The target is the CRISPR-associated endoribonuclease Cas2 from an unclassified Cenarchaeum.

Target sequence: MRNRYIVCYDVADPKRLHKTYKKMNGYGDPVQYSVFQCELSDMELLYMQDDLNGILNLQEDRVLIVNTGPSGNDISKHISTIGAPLKSRGDSAIII

Starting nanobody, numbered sequentially along the chain: QVQLQESGGGLVQPGGSLRLSCAASGSIFRIRAIGWYRQAPGKQREQVATILKSGGTYYADSVKGRFTISRDNAKNTVYLQMNSLKPEDTAVYYCNATSGEGPPPTPDSWGQGTQVTVSS

Folding the sequences together gives this model.
């Protein structure tokens, strides 16, 4: 089973921010600066959290991970946007 | 190079328990995770449980609440305690180790497997 997650990070140090961005591109697609949409199994989520723990300064940095339910669910009715459209990658539409 | 040796398999009645062991040797300091997969005849190999060096654990839905993975660092050994065993748990159980960086990493070392049979 795979769920869709919205991952938001606030990283104080530029070097750690760059590493976080590179790592997150391996797990999901950017929606906007420091915000990713990921489709992950439970095991992939565990590894992503483990990777981030190895990069972050847990005293200065923070990551919010929101489980939006199974990847097949349409959550667009719960999403509103203002301004320029959100980015989209691949064959699947990004729901934010 | 990592070597993994499983033990503890066998024949057990439904409702019974077994404890599998996976002893790791060789270049073990790079291991991020040790886990268990299983393969029943005619089925694809499936993940059962995994424990990270950092302590995080994963369980497949089919075994949650019945199986517990644990680690004894002094012995470089990972255990899978299997309780309330069902005929559906019958499979060859493979220990595996993951050392890669992902994202996400995949198992890169495997044991030979140990048979678990749950039968009346």
């Amino acid at each position: 089973m795979r769920n869709r997650y919205i991952v938001c990070y606030d990283v104080a140090d530029p070097k750690r921010l760059h590493k976080t961005y590179k790592k997150m591109n391996g797990y999901g697609d950017p929606v906007q600066y420091s915000v990713f949409q990921c489709e992950l199994s439970d095991m992939e989520l565990l590894y992503m959290q483990d990777d981030l723990n190895g990069i972050l300064n847990l005293q200065e940095d923070r990551v919010l991970i929101v489980n939006t339910g199974p990847s097949g669910n349409d959550i667009s009715k719960h999403i509103s946007t203002i301004g320029a459209p959100l980015k989209s990658r691949g064959d699947s539409a990004i729901i934010i | 190079q990592v070597q993994l040796q499983e033990s503890g398999g066998g024949l057990v009645q439904p409702g019974g328990s077994l404890r599998l062991s996976c002893a790791a040797s060789g270049s073990i300091f790079r291991i991020r995770a040790i886990g268990w997969y299983r393969q029943a005849p005619g089925k694809q190999r499936e993940q059962v449980a995994t424990i990270l060096k950092s302590g995080g654990t994963y369980y497949a839905d089919s075994v949650k609440g019945r199986f517990t993975i644990s680690r004894d660092n002094a012995k470089n050994t990972v255990y899978l305690q299997m309780n309330s065993l069902k005929p559906e748990d019958t499979a060859v159980y493979y220990c595996n180790a993951t050392s890669g960086e992902g994202p996400p990493p995949t198992p890169d070392s495997w044991g030979q497997g140990t048979q678990v049979t749950v039968s009346s």

Every structure and effect described here comes from comparing computed predictions, and none has been measured.

What happens when the binder takes T98E and P103I, both in CDR3? The pair is predicted to weaken binding greatly, and the starting design remains the incumbent, the best so far. Originally, T98 grazes the target's Y47 and P103 rests against its K23, G26 and Y27. The variant cannot be placed reliably on the target, so contacts cannot explain the drop.

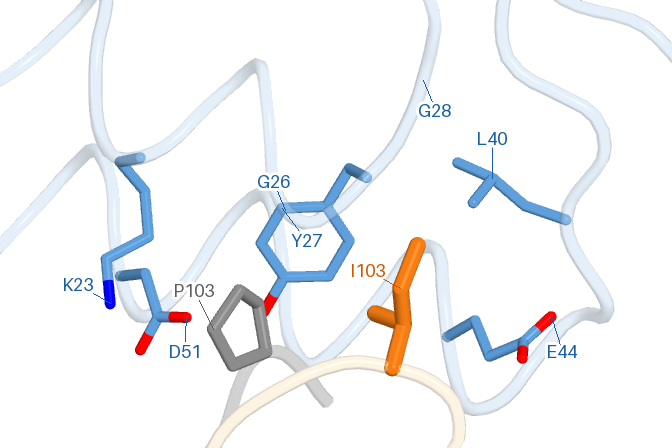
P103I near target K23, G26 and Y27, with the old side chain gray, the new one orange and target residues blue. Each close-up shows one of several predicted models, with close polar atoms joined by dashes; the text counts only contacts that most of the models share.

What if P103I comes with S54Y in CDR2? Computed binding goes up, and this design becomes the incumbent. S54 made a hydrogen bond to the target's D50; Y54 bonds to it through the backbone and lies against target D50 and G54. A glycine leaves an exposed patch of helix that a broad ring may cover well. I103 keeps the contacts with target G26 and Y27. The binder's K53 gains a backbone hydrogen bond to D50, while its R32 loses a salt bridge there.

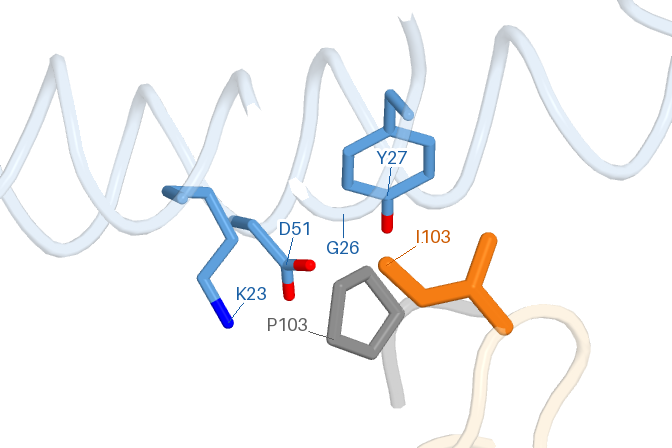
P103I beside target K23, G26 and Y27.

How do G56S in CDR2 and P107S in CDR3 fare? They are computed to be favorable, and both are kept. G56 offered the target's D50 only a backbone hydrogen bond. S56 retains it, adds another hydrogen bond and nestles against target L46 and D50. A small hydroxyl suits a nearby carboxylate, making serine 56 the likelier contributor, though it is not tested alone. Position 107 has no lasting target contact in either form.

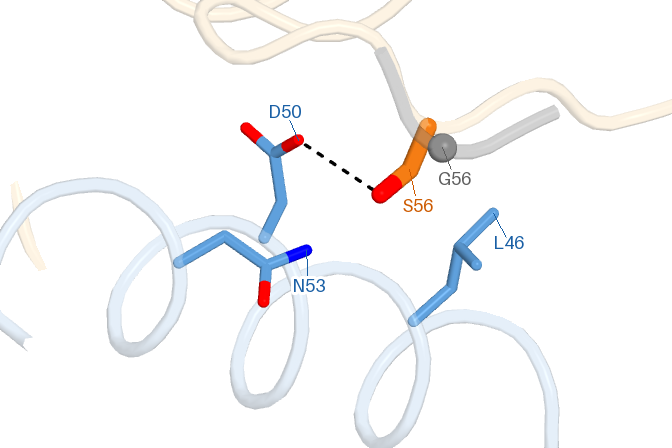
G56S with target L46, D50 and N53.

What comes of G55K in CDR2 with I103Y in CDR3? Computed binding is essentially unchanged, so the incumbent stays. K55 makes the same backbone hydrogen bond to target D50 as glycine did. Y103 trades the isoleucine's contact with target Y27 for E44 and Y47. The binder's R32 regains its salt bridge to D50, while its A33 leaves Y47. The gains and losses may simply cancel.

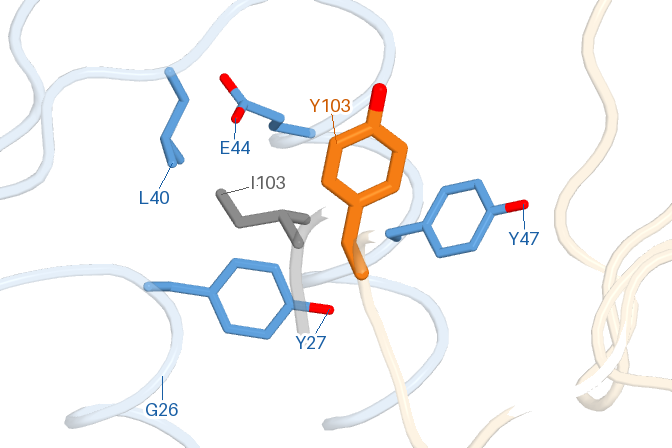
I103Y among target Y27, E44 and Y47.

What does a step with S56K in CDR2 and P105Y in CDR3 do? The variant is less likely to bind, by the model, and is set aside. K56 reaches the target's Q49 and keeps the backbone bond to D50, but gives up the serine's extra hydrogen bond and its contact with L46. Despite its positive charge, it forms no salt bridge with D50. Y105 also loses the proline's contact with target Y47, so either substitution could be responsible.

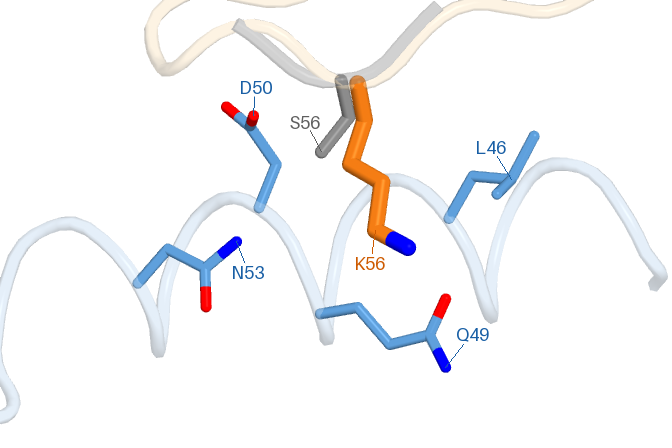
S56K near target L46, Q49 and D50.

What about R32L in CDR1 together with Y54R and G55Y in CDR2? Computed binding goes down sharply, and none is kept. In the incumbent, R32 lies against the target's Y47 and forms a salt bridge with D51, which leucine cannot do. Y54 and G55 both bond to target D50 through the backbone. No dependable bound structure emerges for the variant, leaving the cause unresolved.

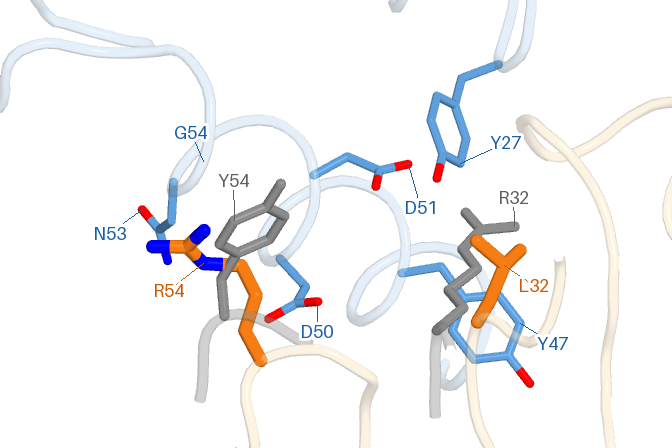
Y54R and R32L near target Y47, D50, D51 and G54.

How does CDR2 respond to L52M, Y54Q and G55N? The trio is predicted to weaken binding, and the incumbent holds. M52 touches target L46, Y47 and D50 as leucine did, and Q54 preserves the tyrosine's contacts. N55, however, loses the backbone hydrogen bond to D50, and the binder's S56 slips off L46. This suggests a shifted loop, although more flexible side chains at 52 and 54 may also fit less snugly.

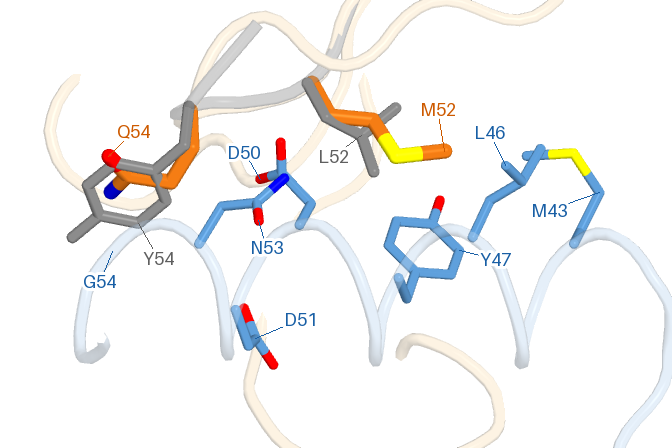
L52M and Y54Q near target L46, Y47, D50 and G54.

What follows from F29S in CDR1 with T98E and P105I in CDR3? This design is more likely to bind, by the model, and becomes the incumbent. Where threonine only brushed the target's Y47, the longer E98 makes a hydrogen bond to it, a natural pairing of carboxylate and tyrosine hydroxyl. I105 keeps the proline's contact with Y47, and position 29 has no stable target contact before or after. The binder's I103 gains a backbone-to-backbone bond with target G26, while R32 loses its salt bridge to D51. T98E was also in the first step, so its effect appears to depend on the surrounding sequence.

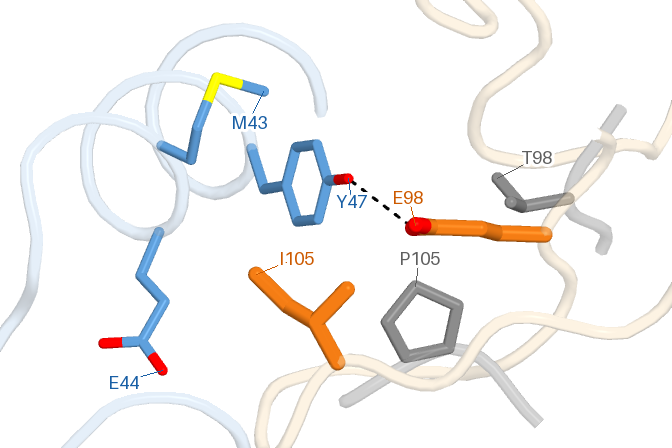
P105I and T98E with target M43, E44 and Y47.

What is the effect of K53R and Y54S in CDR2 plus I105V in CDR3? They are computed to be strongly unfavorable and are dropped. R53 exchanges a backbone bond to target D50 for a salt bridge with D51. S54 hydrogen-bonds to D50 but no longer covers target D50, D51 and G54, and the binder's G55 and S56 both lose their backbone bonds to D50. The shorter V105 only skims target E44 and Y47. A new salt bridge seems a poor trade for so much close fit.

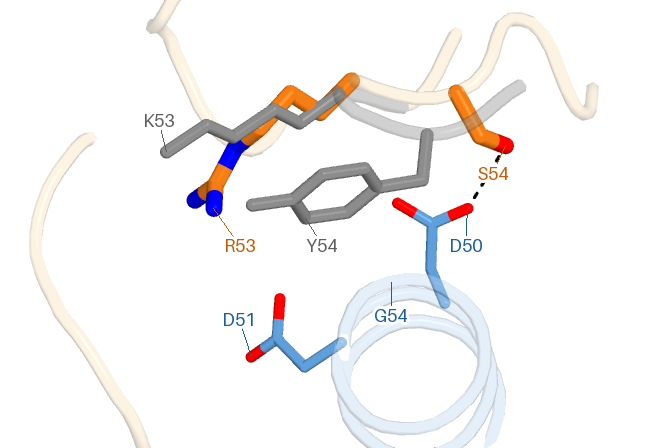
Y54S and K53R with target D50, D51 and G54.

Where do A33G in CDR1 and P104R in CDR3 lead? They are predicted to strengthen binding, and both join the incumbent. G33 gives up the alanine's contact with the target's Y47, and the binder's I105 loses its contact there too. Neither proline nor arginine at 104 holds onto the target at this stage. The contacts do not explain the gain; altered loop flexibility is one possibility.

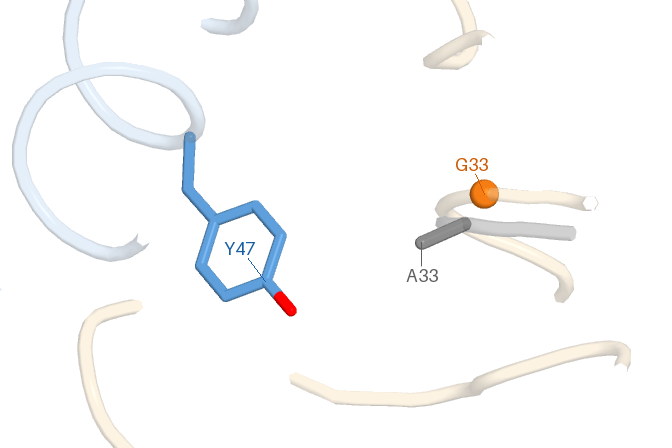
A33G beside target Y47.

What happens with I31L in CDR1 and Y54S in CDR2? Computed binding goes down steeply, so the incumbent is retained. Position 31 makes no consistent target contact in either form. S54 hydrogen-bonds to target D50 but leaves target G54 uncovered. Again the binder's G55 and S56 lose their backbone bonds to D50, and S56 leaves L46. The repeated pattern suggests that the residue at 54 influences how the whole loop sits.

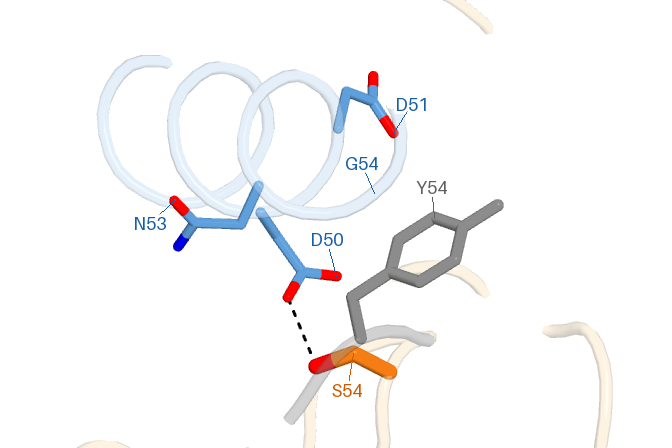
Y54S with target D50, D51 and G54.

How do R32S, L52F and I103L, one in each CDR, compare with the incumbent? The variant is much less likely to bind, by the model, and is discarded. S32 still touches the target's Y47, F52 adds M43 to the leucine's contacts, and L103 adds L40 to the isoleucine's. The binder's Y58 takes over from S56 against L46. The contacts offer little explanation, though crowding by phenylalanine or losing a positive charge near the acidic helix could matter.

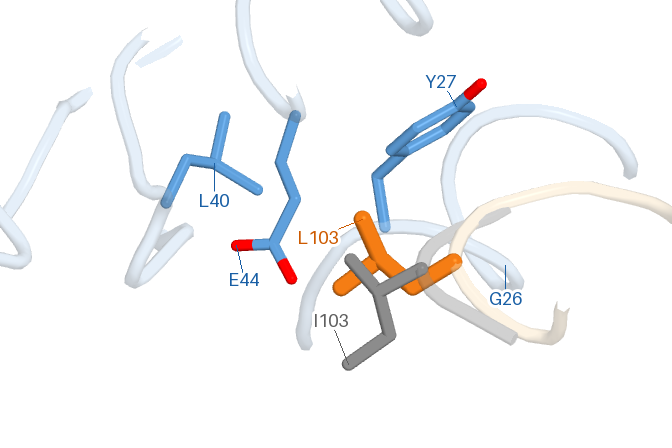
I103L with target G26, Y27, L40 and E44.

What of Y54T in CDR2 with I103P in CDR3? This step is predicted to weaken binding severely and is not adopted. The model finds no convincing way to seat the variant, so any reason is an inference. Threonine lacks the ring that covered the target's D50 and G54. Proline has no backbone NH to donate, which could cost the hydrogen bond between I103 and target G26.

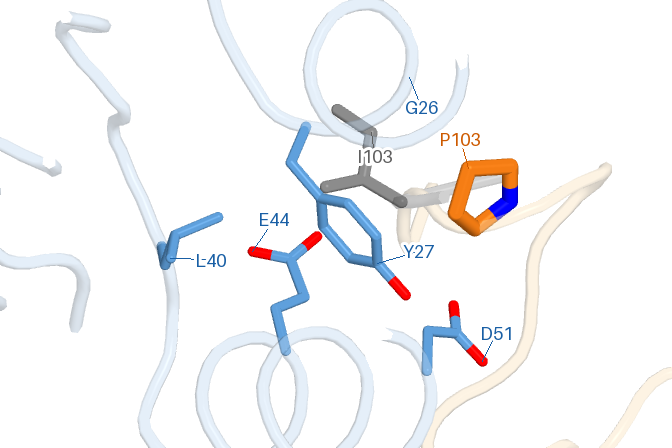
I103P near target G26, Y27 and E44.

What do S56T and Y58H, both in CDR2, bring? The pair is computed to be unfavorable, and the incumbent stands. T56 reproduces the serine's contacts with target L46 and D50, hydrogen bonds included. H58 touches target M43, as tyrosine did, and also L46. No contact is lost to explain the decline, but an extra methyl may sit awkwardly, or the more polar histidine may suit this hydrophobic patch less well.

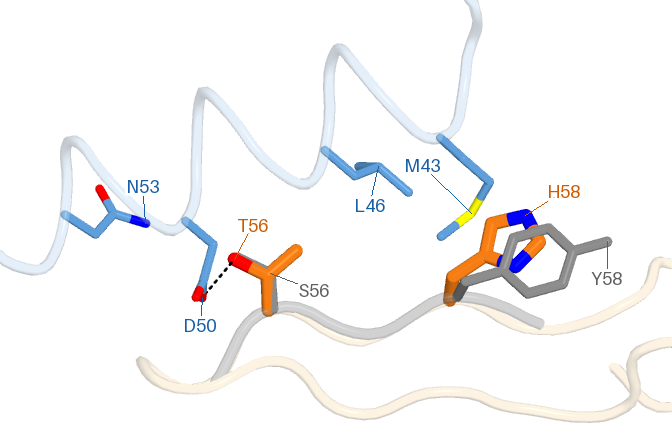
S56T and Y58H with target M43, L46 and D50.

What if CDR2 takes Y54A and S56A? Computed binding goes down by a wide margin, and neither is kept. Both alanines retain their backbone bonds to the target's D50, but A54 no longer reaches target G54, and A56 lacks the hydroxyl for the extra hydrogen bond. The backbone bonds alone appear insufficient, although the cost cannot be divided between the two side chains.

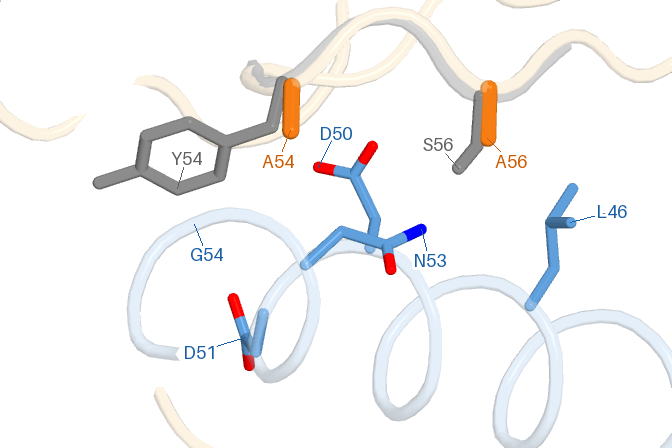
S56A and Y54A with target L46, D50 and G54.

How do K53R and Y54S fare as a pair in CDR2? They are predicted to weaken binding markedly, leaving the incumbent in place. R53 loses the lysine's backbone bond to target D50 and this time forms no salt bridge. S54 hydrogen-bonds to D50 without the tyrosine's packing, and the backbone bonds from the binder's G55 and S56 disappear. All three variants containing Y54S show that loss, which points to the missing ring as a shared cause.

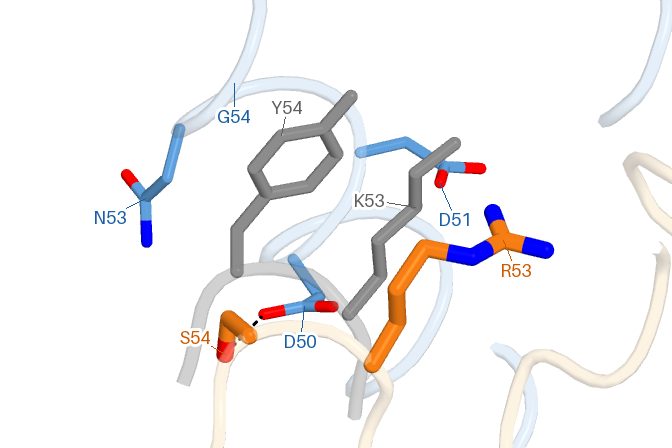
Y54S and K53R near target D50, D51 and G54.

The best design overall is the incumbent established by A33G and P104R, which also carries F29S, S54Y, G56S, T98E, P103I, P105I and P107S. It is far more likely to bind than the start, by the model, and its interface is predicted with confidence.

Its sequence is: QVQLQESGGGLVQPGGSLRLSCAASGSISRIRGIGWYRQAPGKQREQVATILKYGSTYYADSVKGRFTISRDNAKNTVYLQMNSLKPEDTAVYYCNAESGEGIRITSDSWGQGTQVTVSS

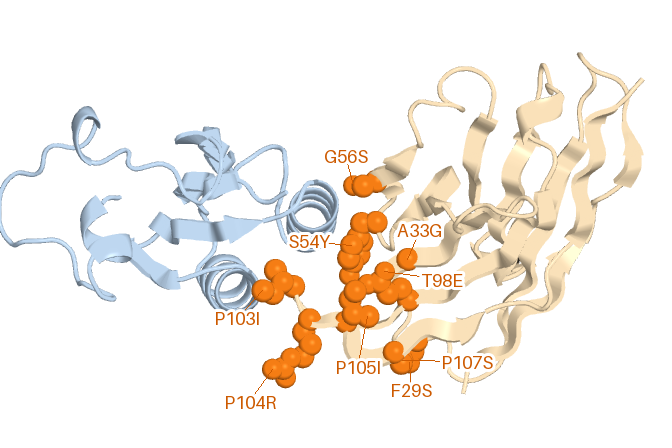
The final complex, with the target pale blue, the binder pale orange and side chains that differ from the start as orange spheres.

The predictions favor a binder that grips the target's helix around D50, with backbone hydrogen bonds from binder positions 53 through 56. They favor a broad tyrosine at 54 over the target's G54, a small serine at 56 bonding to D50, and probably glycine at 55, although lysine appears tolerated there. Binder L52 and Y58 supply nonpolar contact with the target's L46 and Y47, and its M43, respectively.

The target's Y47 is also met by binder R32 and by E98, which offers a hydrogen-bond acceptor. At 103, the preferred design has a hydrophobic isoleucine that lies against target Y27 and E44 while its backbone bonds to G26. Binder E101 forms a salt bridge with target K23, though it also sits near the like-charged D51.

The predictions argue most consistently against shrinking binder Y54 or disturbing the backbone bonds to D50. Variants replacing R32, L52 or S56 also have weaker computed binding, though always with other substitutions present. Extra contacts or a new salt bridge offer no assurance of a predicted gain, especially when CDR2 loses its close fit.